The target was a bacterial DUF1844 domain-containing protein.

Target sequence: MEKEEQGQALDVFEHAAQSLDVWAAIAWSKLGLSPDIMDGTIGMDLAQAKAAIDIAAAFAGVLETHLDADDRRRVQGLVRDLRINFVQKSTEGT

Starting nanobody, numbered sequentially rather than by an antibody scheme: QVQLVETGGGLVQAGGSLRLSCATSGFIFNLQALGWYRQAPGKERELVASIYVNGNTKYADSVKGRFTISRDNAKNTISLEMNSLKPDDTAVYYCNILFFNVLHRDNWGQGTQVTVSS

Predicted complex (target, then binder):
């Protein structure tokens, strides 16, 4: 039986993946589609949503060659879904 | 690697109390909203309590006034204090990050069984 090893140095891509999840959660909340991670309120701020989506997409780009095929597909789908919802929310306000 | 380890469950009589604990690692705890979920046999997993980064909390109507969620940013843990337990609270209890984790879909821990006898 192998023992679980203690502590390892920071892995940039593991942290980038976790950061992607956080930026996606922020993007969903700024689209008005989920509670804010800070305080749980629901509101929409499209300028903030766009910025969060662009950041998430940048993280996705860095991760692309470091993810397996299933994870890559999920991340690509996430960014696509965020962009679709951004466009929808933007046109509803006009 | 994200890890979530639930402890503190057990068998308790109706009206009793339990305190659940969730040890977390492998993610940036201070930037996450977290929650306690439960799943009774044959039912879907449901969110019962949530805690946001600023400390704000929300509760399902079925547990409001009886359950208290808290977080300890220094220890990277969340807790659920459960009072006035009812047989309907019988379930496996899980902690997790509130928002969808695209890359960490298998985060769920083993959970901790809470059984409330009448």
């Amino acid at each position: 039986m192998e023992k679980e090893e203690q502590g390892q140095a920071l892995d940039v891509f593991e942290h980038a993946a976790q950061s992607l999840d956080v930026w996606a959660a922020i993007a969903w909340s700024k689209l008005g589609l989920s509670p804010d991670i800070m305080d749980g309120t629901i509101g929409m701020d499209l300028a903030q949503a766009k910025a969060a989506i662009d950041i998430a997409a940048a993280f996705a780009g860095v991760l692309e060659t470091h993810l397996d095929a299933d994870d890559r597909r999920r991340v690509q789908g996430l960014v696509r879904d965020l962009r679709i919802n951004f466009v929808q929310k933007s046109t509803e306000g006009t | 690697q994200v890890q979530l380890v639930e402890t503190g469950g057990g068998l308790v009589q109706a009206g009793g109390s339990l305190r659940l604990s969730c040890a977390t690692s492998g993610f940036i705890f201070n930037l996450q909203a977290l929650g306690w979920y439960r799943q009774a046999p044959g039912k879907e997993r449901e969110l019962v309590a949530s805690i946001y980064v600023n400390g704000n909390t929300k509760y399902a109507d079925s547990v409001k006034g009886r359950f208290t969620i808290s977080r300890d940013n220094a220890k990277n843990t969340i807790s659920l204090e459960m009072n006035s337990l009812k047989p309907d609270d019988t379930a496996v209890y899980y902690c997790n990050i509130l928002f969808f984790n695209v890359l960490h879909r298998d985060n769920w821990g083993q959970g901790t069984q809470v059984t409330v006898s009448s």

Every structure and effect described here came from a computational prediction, and nothing was measured in a lab.

## Round 1: CDR2 and CDR3

Val53Asn/His104Thr decreased predicted affinity relative to the starting design. Binder Val53 had rested against target Ile37 and Met38, with backbone hydrogen bonds to both. Asparagine lost the packing with Ile37 and the bond to Met38, while binder position 104 made no steady contact before or after. This suggested a need for a nonpolar side chain at 53.

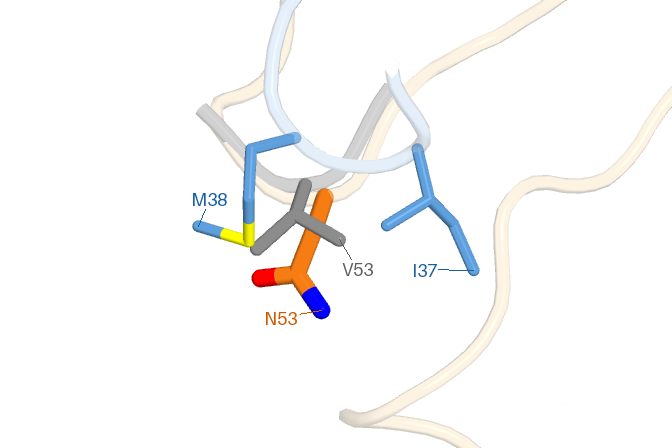
Val53Asn is shown with the old side chain in gray, the new one in orange, and target Ile37 and Met38 in blue. These views use one predicted model apiece and draw its polar contacts as dashes; the text follows the consensus of the predictions, so the two can differ.

## Round 2: Hydroxyl groups in CDR1

Phe27Tyr/Ala33Thr left computed binding about level and was not kept. Binder Tyr27 lay along target Glu14, His15 and Gln18, where phenylalanine had only grazed Gln18, and binder Thr33 hydrogen-bonded to the target's Ile37 backbone. Losses elsewhere, including the bond from binder Gly26 to Gln18, may have offset these gains.

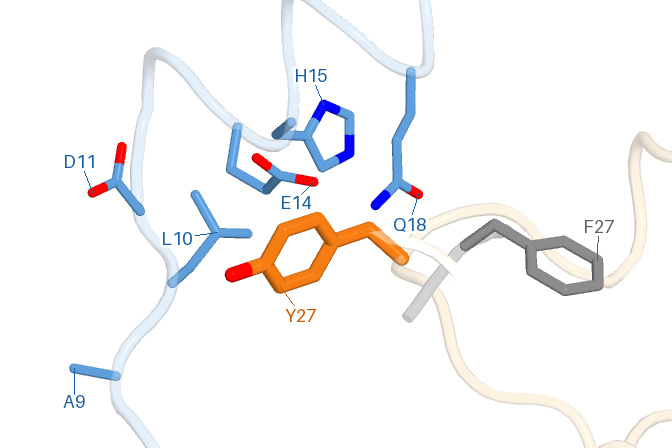
Phe27Tyr is shown beside target Glu14, His15 and Gln18.

## Round 3: Positions 26 and 52

Gly26Thr/Tyr52Lys was predicted to impair binding severely, and the nanobody could no longer be placed reliably. Binder Tyr52 had covered Pro35, Ile37, Asp39 and Gly40 in a target loop. A flexible, charged lysine probably replaced that broad ring poorly, though losing the glycine may also have mattered.

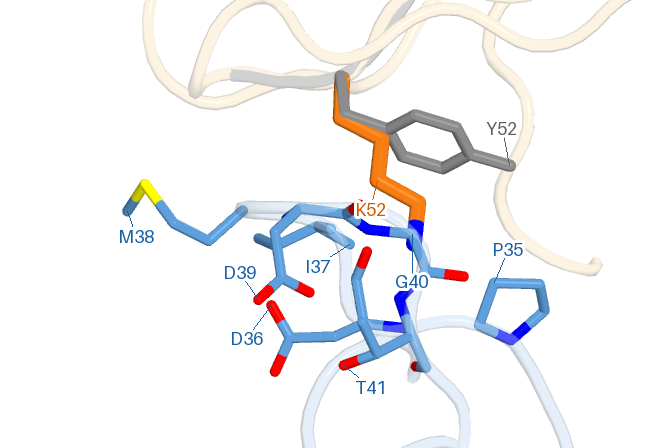
Tyr52Lys is laid onto the earlier pose beside target Pro35 through Thr41.

## Round 4: Positions 27 and 54

With Phe27Trp/Asn54Pro, computed binding went down sharply and no dependable complex emerged. Binder Asn54 had shared a backbone hydrogen bond with target Met38. Proline lacks an amide hydrogen and restricts the chain, so it may have disrupted that pairing, but its effect could not be separated from the tryptophan's.

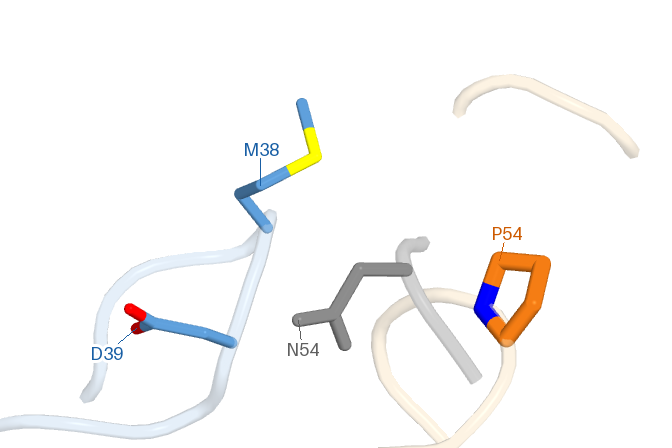
Asn54Pro is overlaid on the earlier pose near target Met38 and Asp39.

## Round 5: A pair in CDR2

Tyr52His/Asn56Gly was computed to be highly unfavorable, leaving the binding mode uncertain. Histidine offered the target loop a smaller, more polar ring, while glycine removed the side chain that had hydrogen-bonded to the backbone of target Asp39. Either loss could have been responsible.

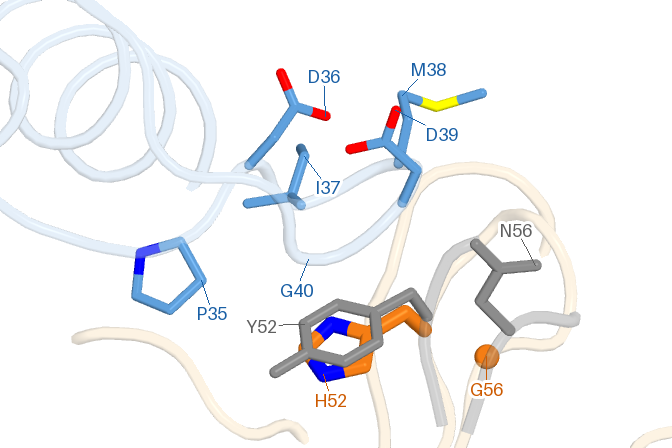
Tyr52His/Asn56Gly is shown with target Pro35 through Gly40.

## Round 6: Positions 28 and 52

Ile28Val/Tyr52Phe left predicted affinity essentially unchanged, so the starting design stayed. Binder Phe52 met the same target loop residues as tyrosine, while the shorter Val28 only brushed target His15. The six-membered ring at 52 therefore seemed to matter more than its hydroxyl.

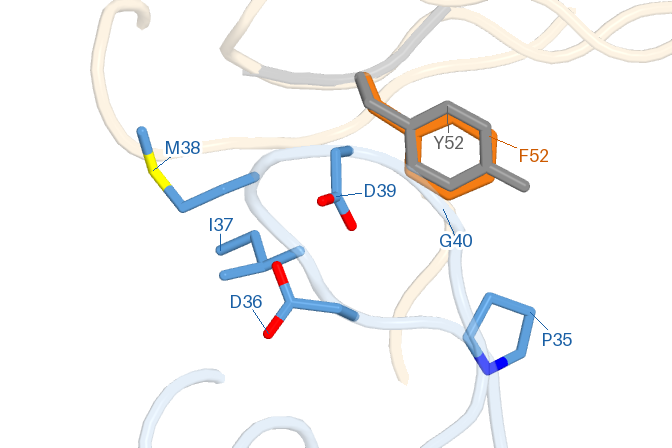
Tyr52Phe is shown alongside target Pro35 through Gly40.

## Round 7: Arginine at 104

His104Arg alone was computed to be neutral and was not adopted. Neither side chain engaged the target steadily, so the added positive charge had no consistent partner. Binder Val102 lost its contact with target Val75 at no evident cost.

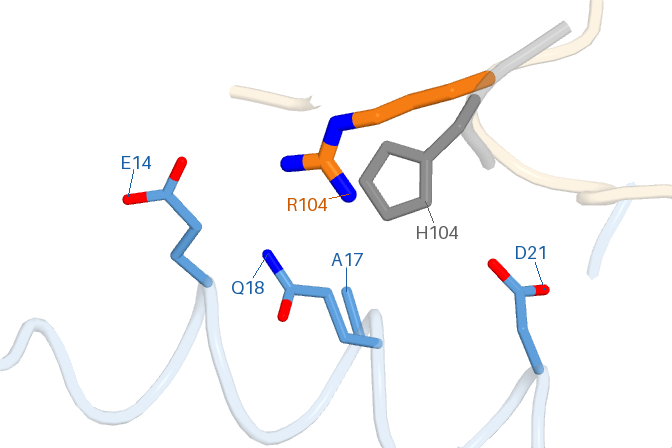
His104Arg is shown with target Glu14, Ala17, Gln18 and Asp21.

## Round 8: Position 26 and the nonpolar residues of CDR3

Gly26His/Phe99Ile/Val102Thr/Leu103Ser was expected to be a weaker binder. The nanobody shifted, and none of the replaced positions stayed in steady contact. Binder Phe99 had touched target Ala25, Pro35 and Ile37, while binder Val102 and Leu103 had occupied a helical surface including target Leu67, Val75 and Leu78. Smaller or more polar side chains probably suited these hydrophobic patches less well.

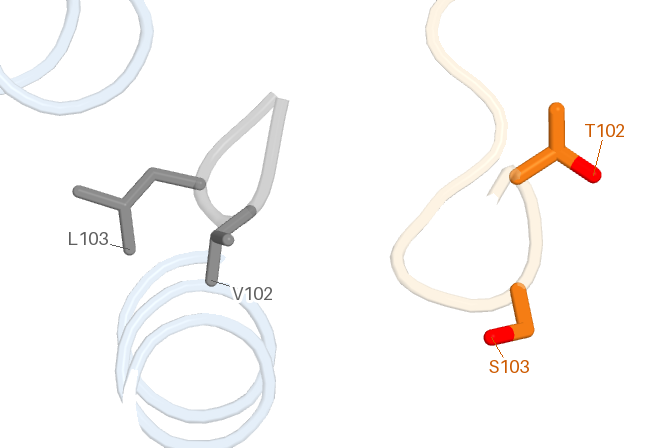
Val102Thr/Leu103Ser is shown with the old binder laid onto the new pose and no target residue near enough to draw.

## Round 9: Changes in all three loops

Gly26Lys/Asn54Asp/Val102Ile/Arg105Lys decreased predicted affinity. Binder position 26 lost its hydrogen bond to target Gln18, position 102 its contact with target Val75, and position 105 its contact with target Arg74. Binder Asp54 preserved the backbone pairing but put a negative charge beside target Asp39. Any of these could have contributed.

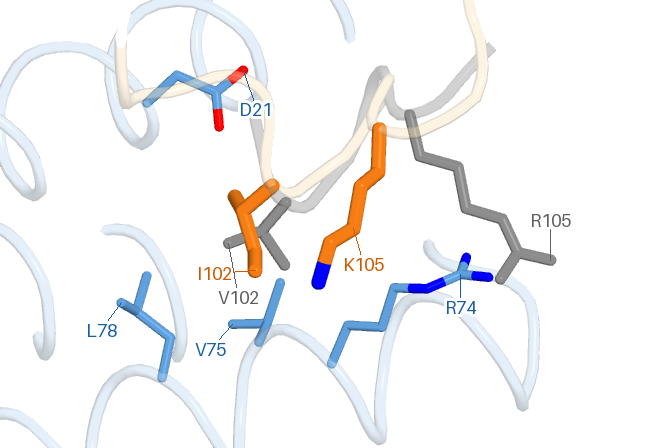
Val102Ile/Arg105Lys is shown with target Asp21, Arg74, Val75 and Leu78.

## Round 10: Aromatic positions 52 and 99

Tyr52Gly/Phe99Tyr was predicted to impair binding greatly, and no trustworthy arrangement was found. Both original binder rings had leaned on target Pro35 and Ile37. Glycine removed one ring entirely, a plausible cause, although the new hydroxyl at 99 may also have fitted poorly.

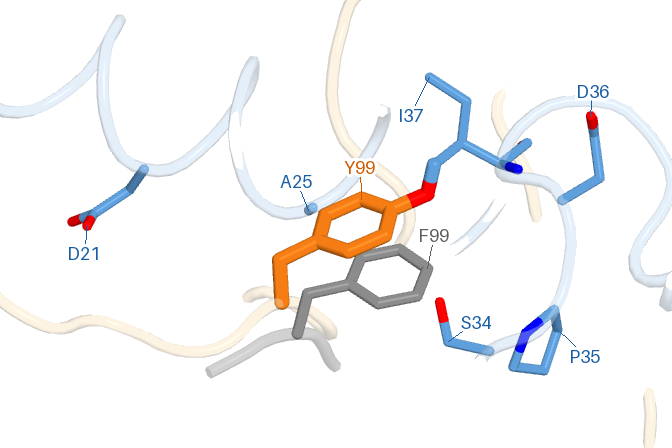
Phe99Tyr is shown near target Asp21, Ala25, Pro35 and Ile37.

## Round 11: Positions 31, 52, 58 and 99

Computed binding went down steeply with Leu31Tyr/Tyr52Leu/Lys58Ala/Phe99Tyr. The variant lacked both the ring at 52 and the lysine that had hydrogen-bonded to the backbone of target Gly40. Its placement was too uncertain to reveal new contacts or single out a cause.

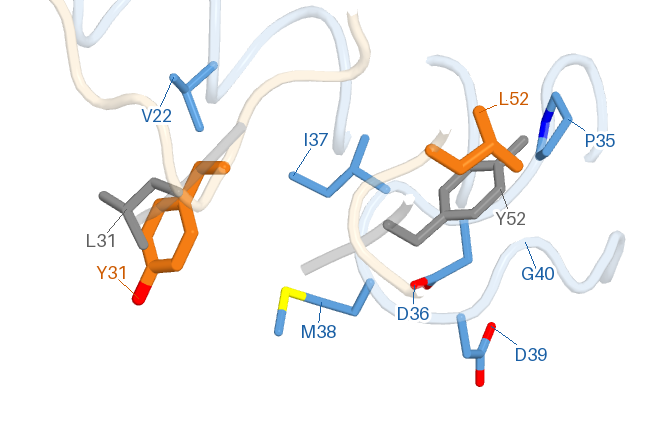
Leu31Tyr/Tyr52Leu is shown with target Val22 and Pro35 through Gly40.

## Round 12: Position 53 and CDR3

Val53Ile/Asn101Ser/His104Arg/Arg105Pro increased predicted affinity and became the best design so far. Binder Ile53 kept valine's contacts with target Ile37 and Met38 while offering more nonpolar surface. Binder Ser101 hydrogen-bonded to target Asp21, which asparagine had hardly reached, and binder Arg104 formed a salt bridge with target Glu14. Proline at 105 removed a positive charge from beside target Arg74.

These changes apparently outweighed the loss of contact between binder Leu103 and target Ala17 and Leu67. Since His104Arg alone had been neutral, the gain seemed to require at least one of its companions.

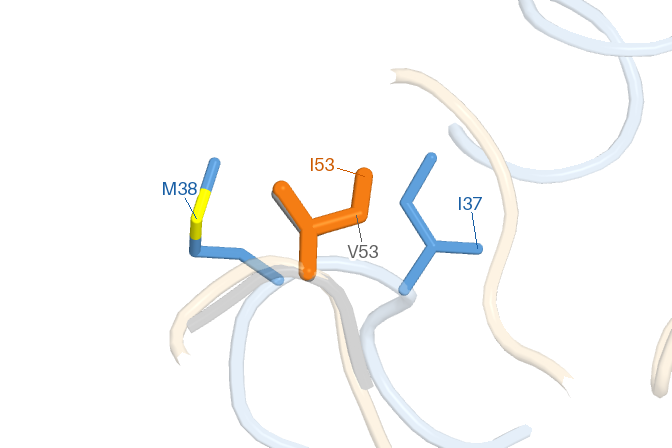
Val53Ile is shown beside target Ile37 and Met38.

## Round 13: Phenylalanine at 53

Ile53Phe, made on this new background, was computed to be unfavorable. The backbone hydrogen bonds survived, but the side chain no longer nestled against target Ile37. Asparagine had lost the same contact, suggesting that the compact, branched shape of valine or isoleucine mattered beyond hydrophobicity alone.

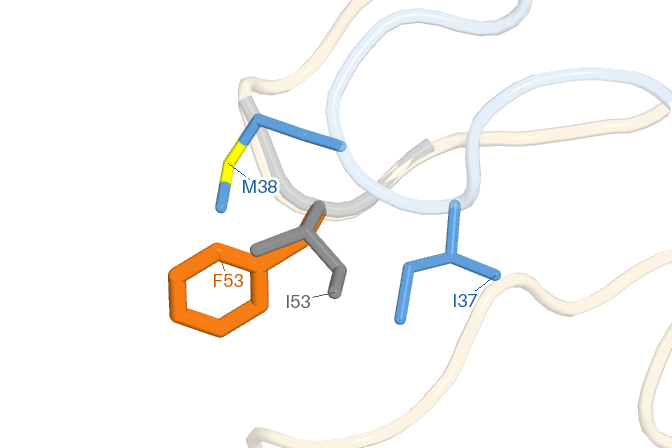
Ile53Phe is shown with target Ile37 and Met38.

## Round 14: Neighboring pairs in CDR2 and CDR3

Tyr52Lys/Ile53Leu/Val102Arg/Leu103Gly was expected to be a much weaker binder and gave no credible docking. The replacements affected both main contact areas, removing the ring from the target loop and the leucine from target Asp71 and Val75. Arginine at binder position 102 may also have been repelled by target Arg74.

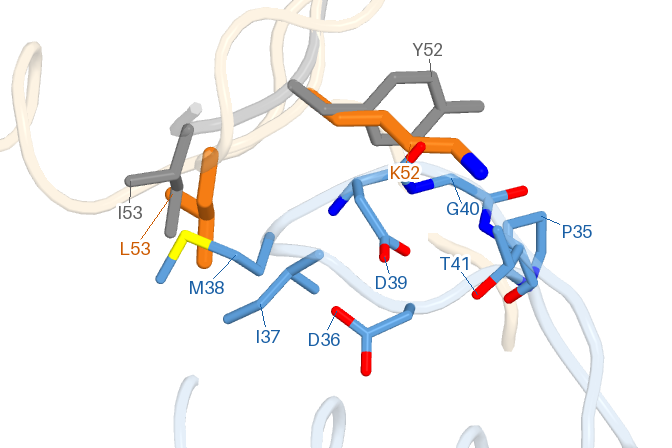
Tyr52Lys/Ile53Leu is laid onto the earlier pose beside target Pro35 through Thr41.

## Round 15: Leucine at 56

Asn56Leu sharply decreased predicted affinity. Leucine still touched target Asp39 but could not reproduce asparagine's hydrogen bond to its backbone, and binder Ala33 lost contact with target Ile37. Because this was a lone replacement of similar size, it pointed to the polar amide as the important feature.

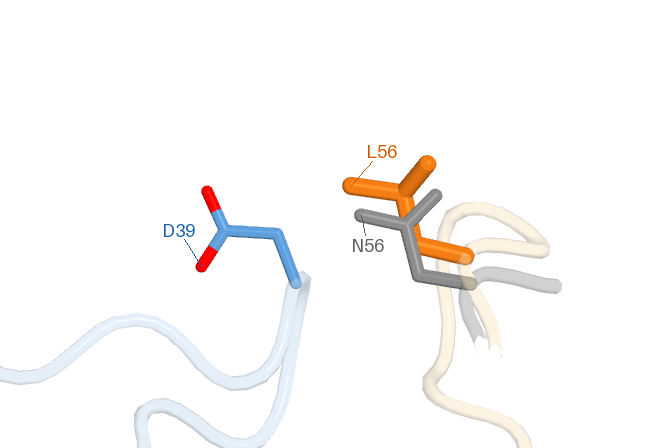
Asn56Leu is shown next to target Asp39.

## Round 16: Proline at 52

Tyr52Pro was computed to be strongly unfavorable, with no well-defined complex. Proline probably could not span target Pro35, Ile37, Asp39 and Gly40 as tyrosine had. It may also have distorted the adjoining binder backbone, which paired with that loop.

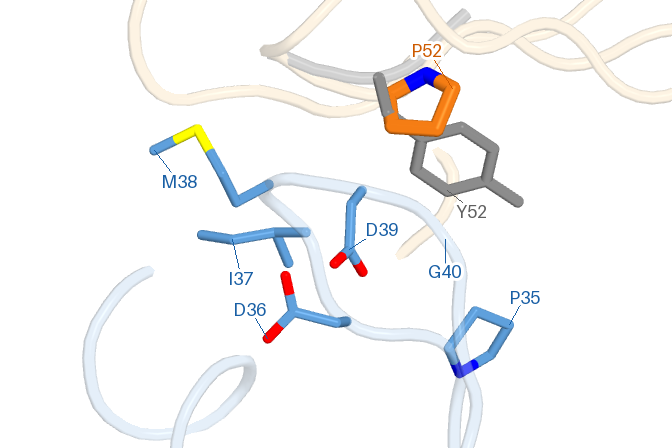
Tyr52Pro is shown with target Pro35 through Gly40.

## Round 17: Positions 31 and 33

Leu31Gln/Ala33Pro was predicted to improve binding, and both replacements were carried forward. Binder Gln31 settled against target Val22, which leucine had only skimmed, while Pro33 kept alanine's contact with target Ile37. Binder Ile28, Phe99 and Val102 also reached target Gln18, Ser34 and Leu20, respectively, although the salt bridge from binder Arg104 to target Glu14 disappeared. The pair may have seated the loops more closely, but neither replacement was tested alone.

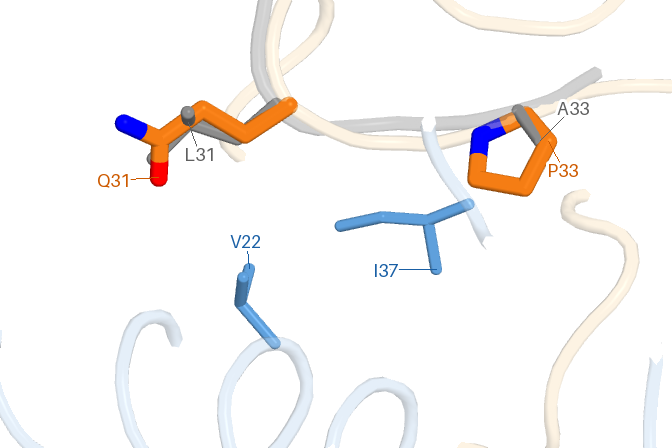
Leu31Gln/Ala33Pro is shown beside target Val22 and Ile37.

## Round 18: Serine at 52

With Tyr52Ser, computed binding went down by a wide margin. Serine hydrogen-bonded to the backbone of target Met38 and still touched Asp39, but gave up Pro35, Ile37 and Gly40. Binder Ile53 also lost its backbone bond to Met38. New polar contacts evidently did not compensate for the ring's coverage.

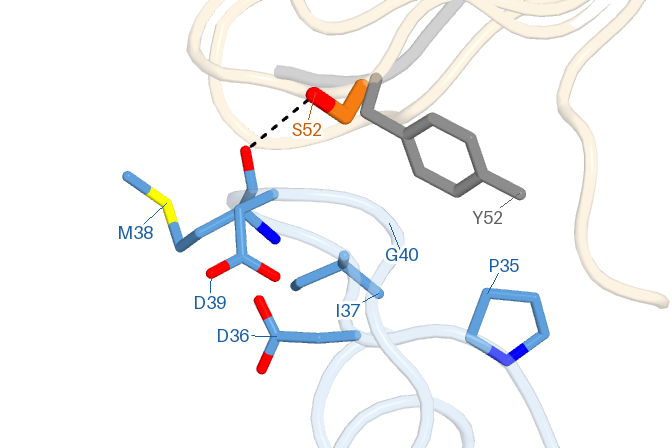
Tyr52Ser is shown alongside target Pro35 through Gly40.

## Round 19: Proline at 100

Phe100Pro was computed to be favorable and was kept. Phenylalanine had made only glancing contact with target Asp21, and proline had no steady partner. Binder Val102 lost contact with target Arg74, while binder Arg104 came near that like charge. The contacts did not explain the gain, though a stiffer CDR3 was one possibility.

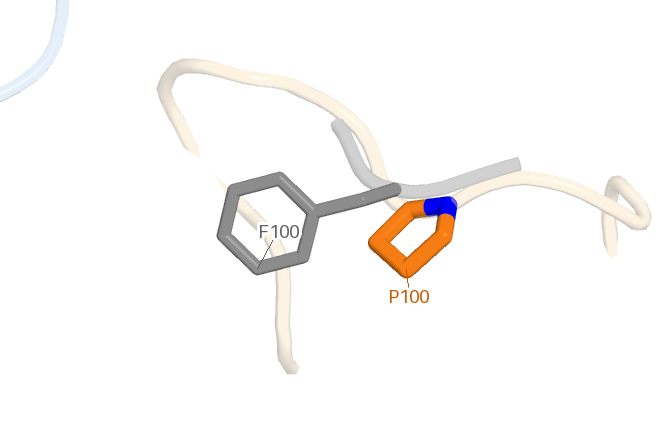
Phe100Pro is shown with no target residue close enough to draw.

## The resulting design

The best design overall carried Leu31Gln/Ala33Pro/Val53Ile/Phe100Pro/Asn101Ser/His104Arg/Arg105Pro. It was expected to be a much stronger binder than the starting nanobody, and its interface was modelled with confidence.

Final sequence: QVQLVETGGGLVQAGGSLRLSCATSGFIFNQQPLGWYRQAPGKERELVASIYINGNTKYADSVKGRFTISRDNAKNTISLEMNSLKPDDTAVYYCNILFPSVLRPDNWGQGTQVTVSS

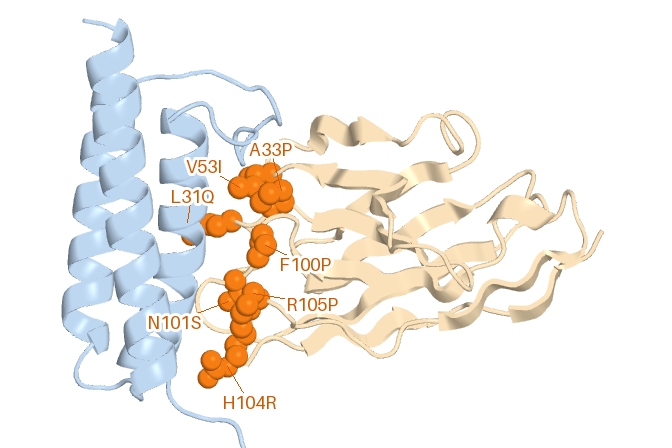
The whole final complex is shown with the target in pale blue, the binder in pale orange, and side chains that differ from the start as orange spheres.

## What the predictions favored

At the target loop from Ser34 to Gly40, the predictions favored nonpolar coverage combined with hydrogen bonds to the backbone. Binder position 52 suited tyrosine or phenylalanine, and position 53 isoleucine or valine. The backbones of binder Ile53 and Asn54 paired with the loop, while Asn56 and Lys58 supplied polar side chains to its backbone at Asp39 and Gly40. Binder Pro33 and Phe99 added cover around target Ile37.

On the target helices, the favored design used aliphatic residues at binder positions 102 and 103 against a surface including target Leu20, Leu67, Val75 and Leu78. Binder Ser101 and the Val102 backbone hydrogen-bonded to target Asp21, and binder Ile28 and Gln31 met target Val22. Proline was favored at binder position 100 and, as part of a group, at 105. Binder Arg104 ended in a salt bridge with target Asp71, but its changing partners made it a doubtful anchor.

The predictions argued most directly against serine or proline at binder position 52, phenylalanine at 53 and leucine at 56. Combined replacements also cautioned, less conclusively, against other departures from tyrosine or phenylalanine at 52, proline at 54, replacing Gly26 or Phe99, and polar or very small residues at 102 and 103.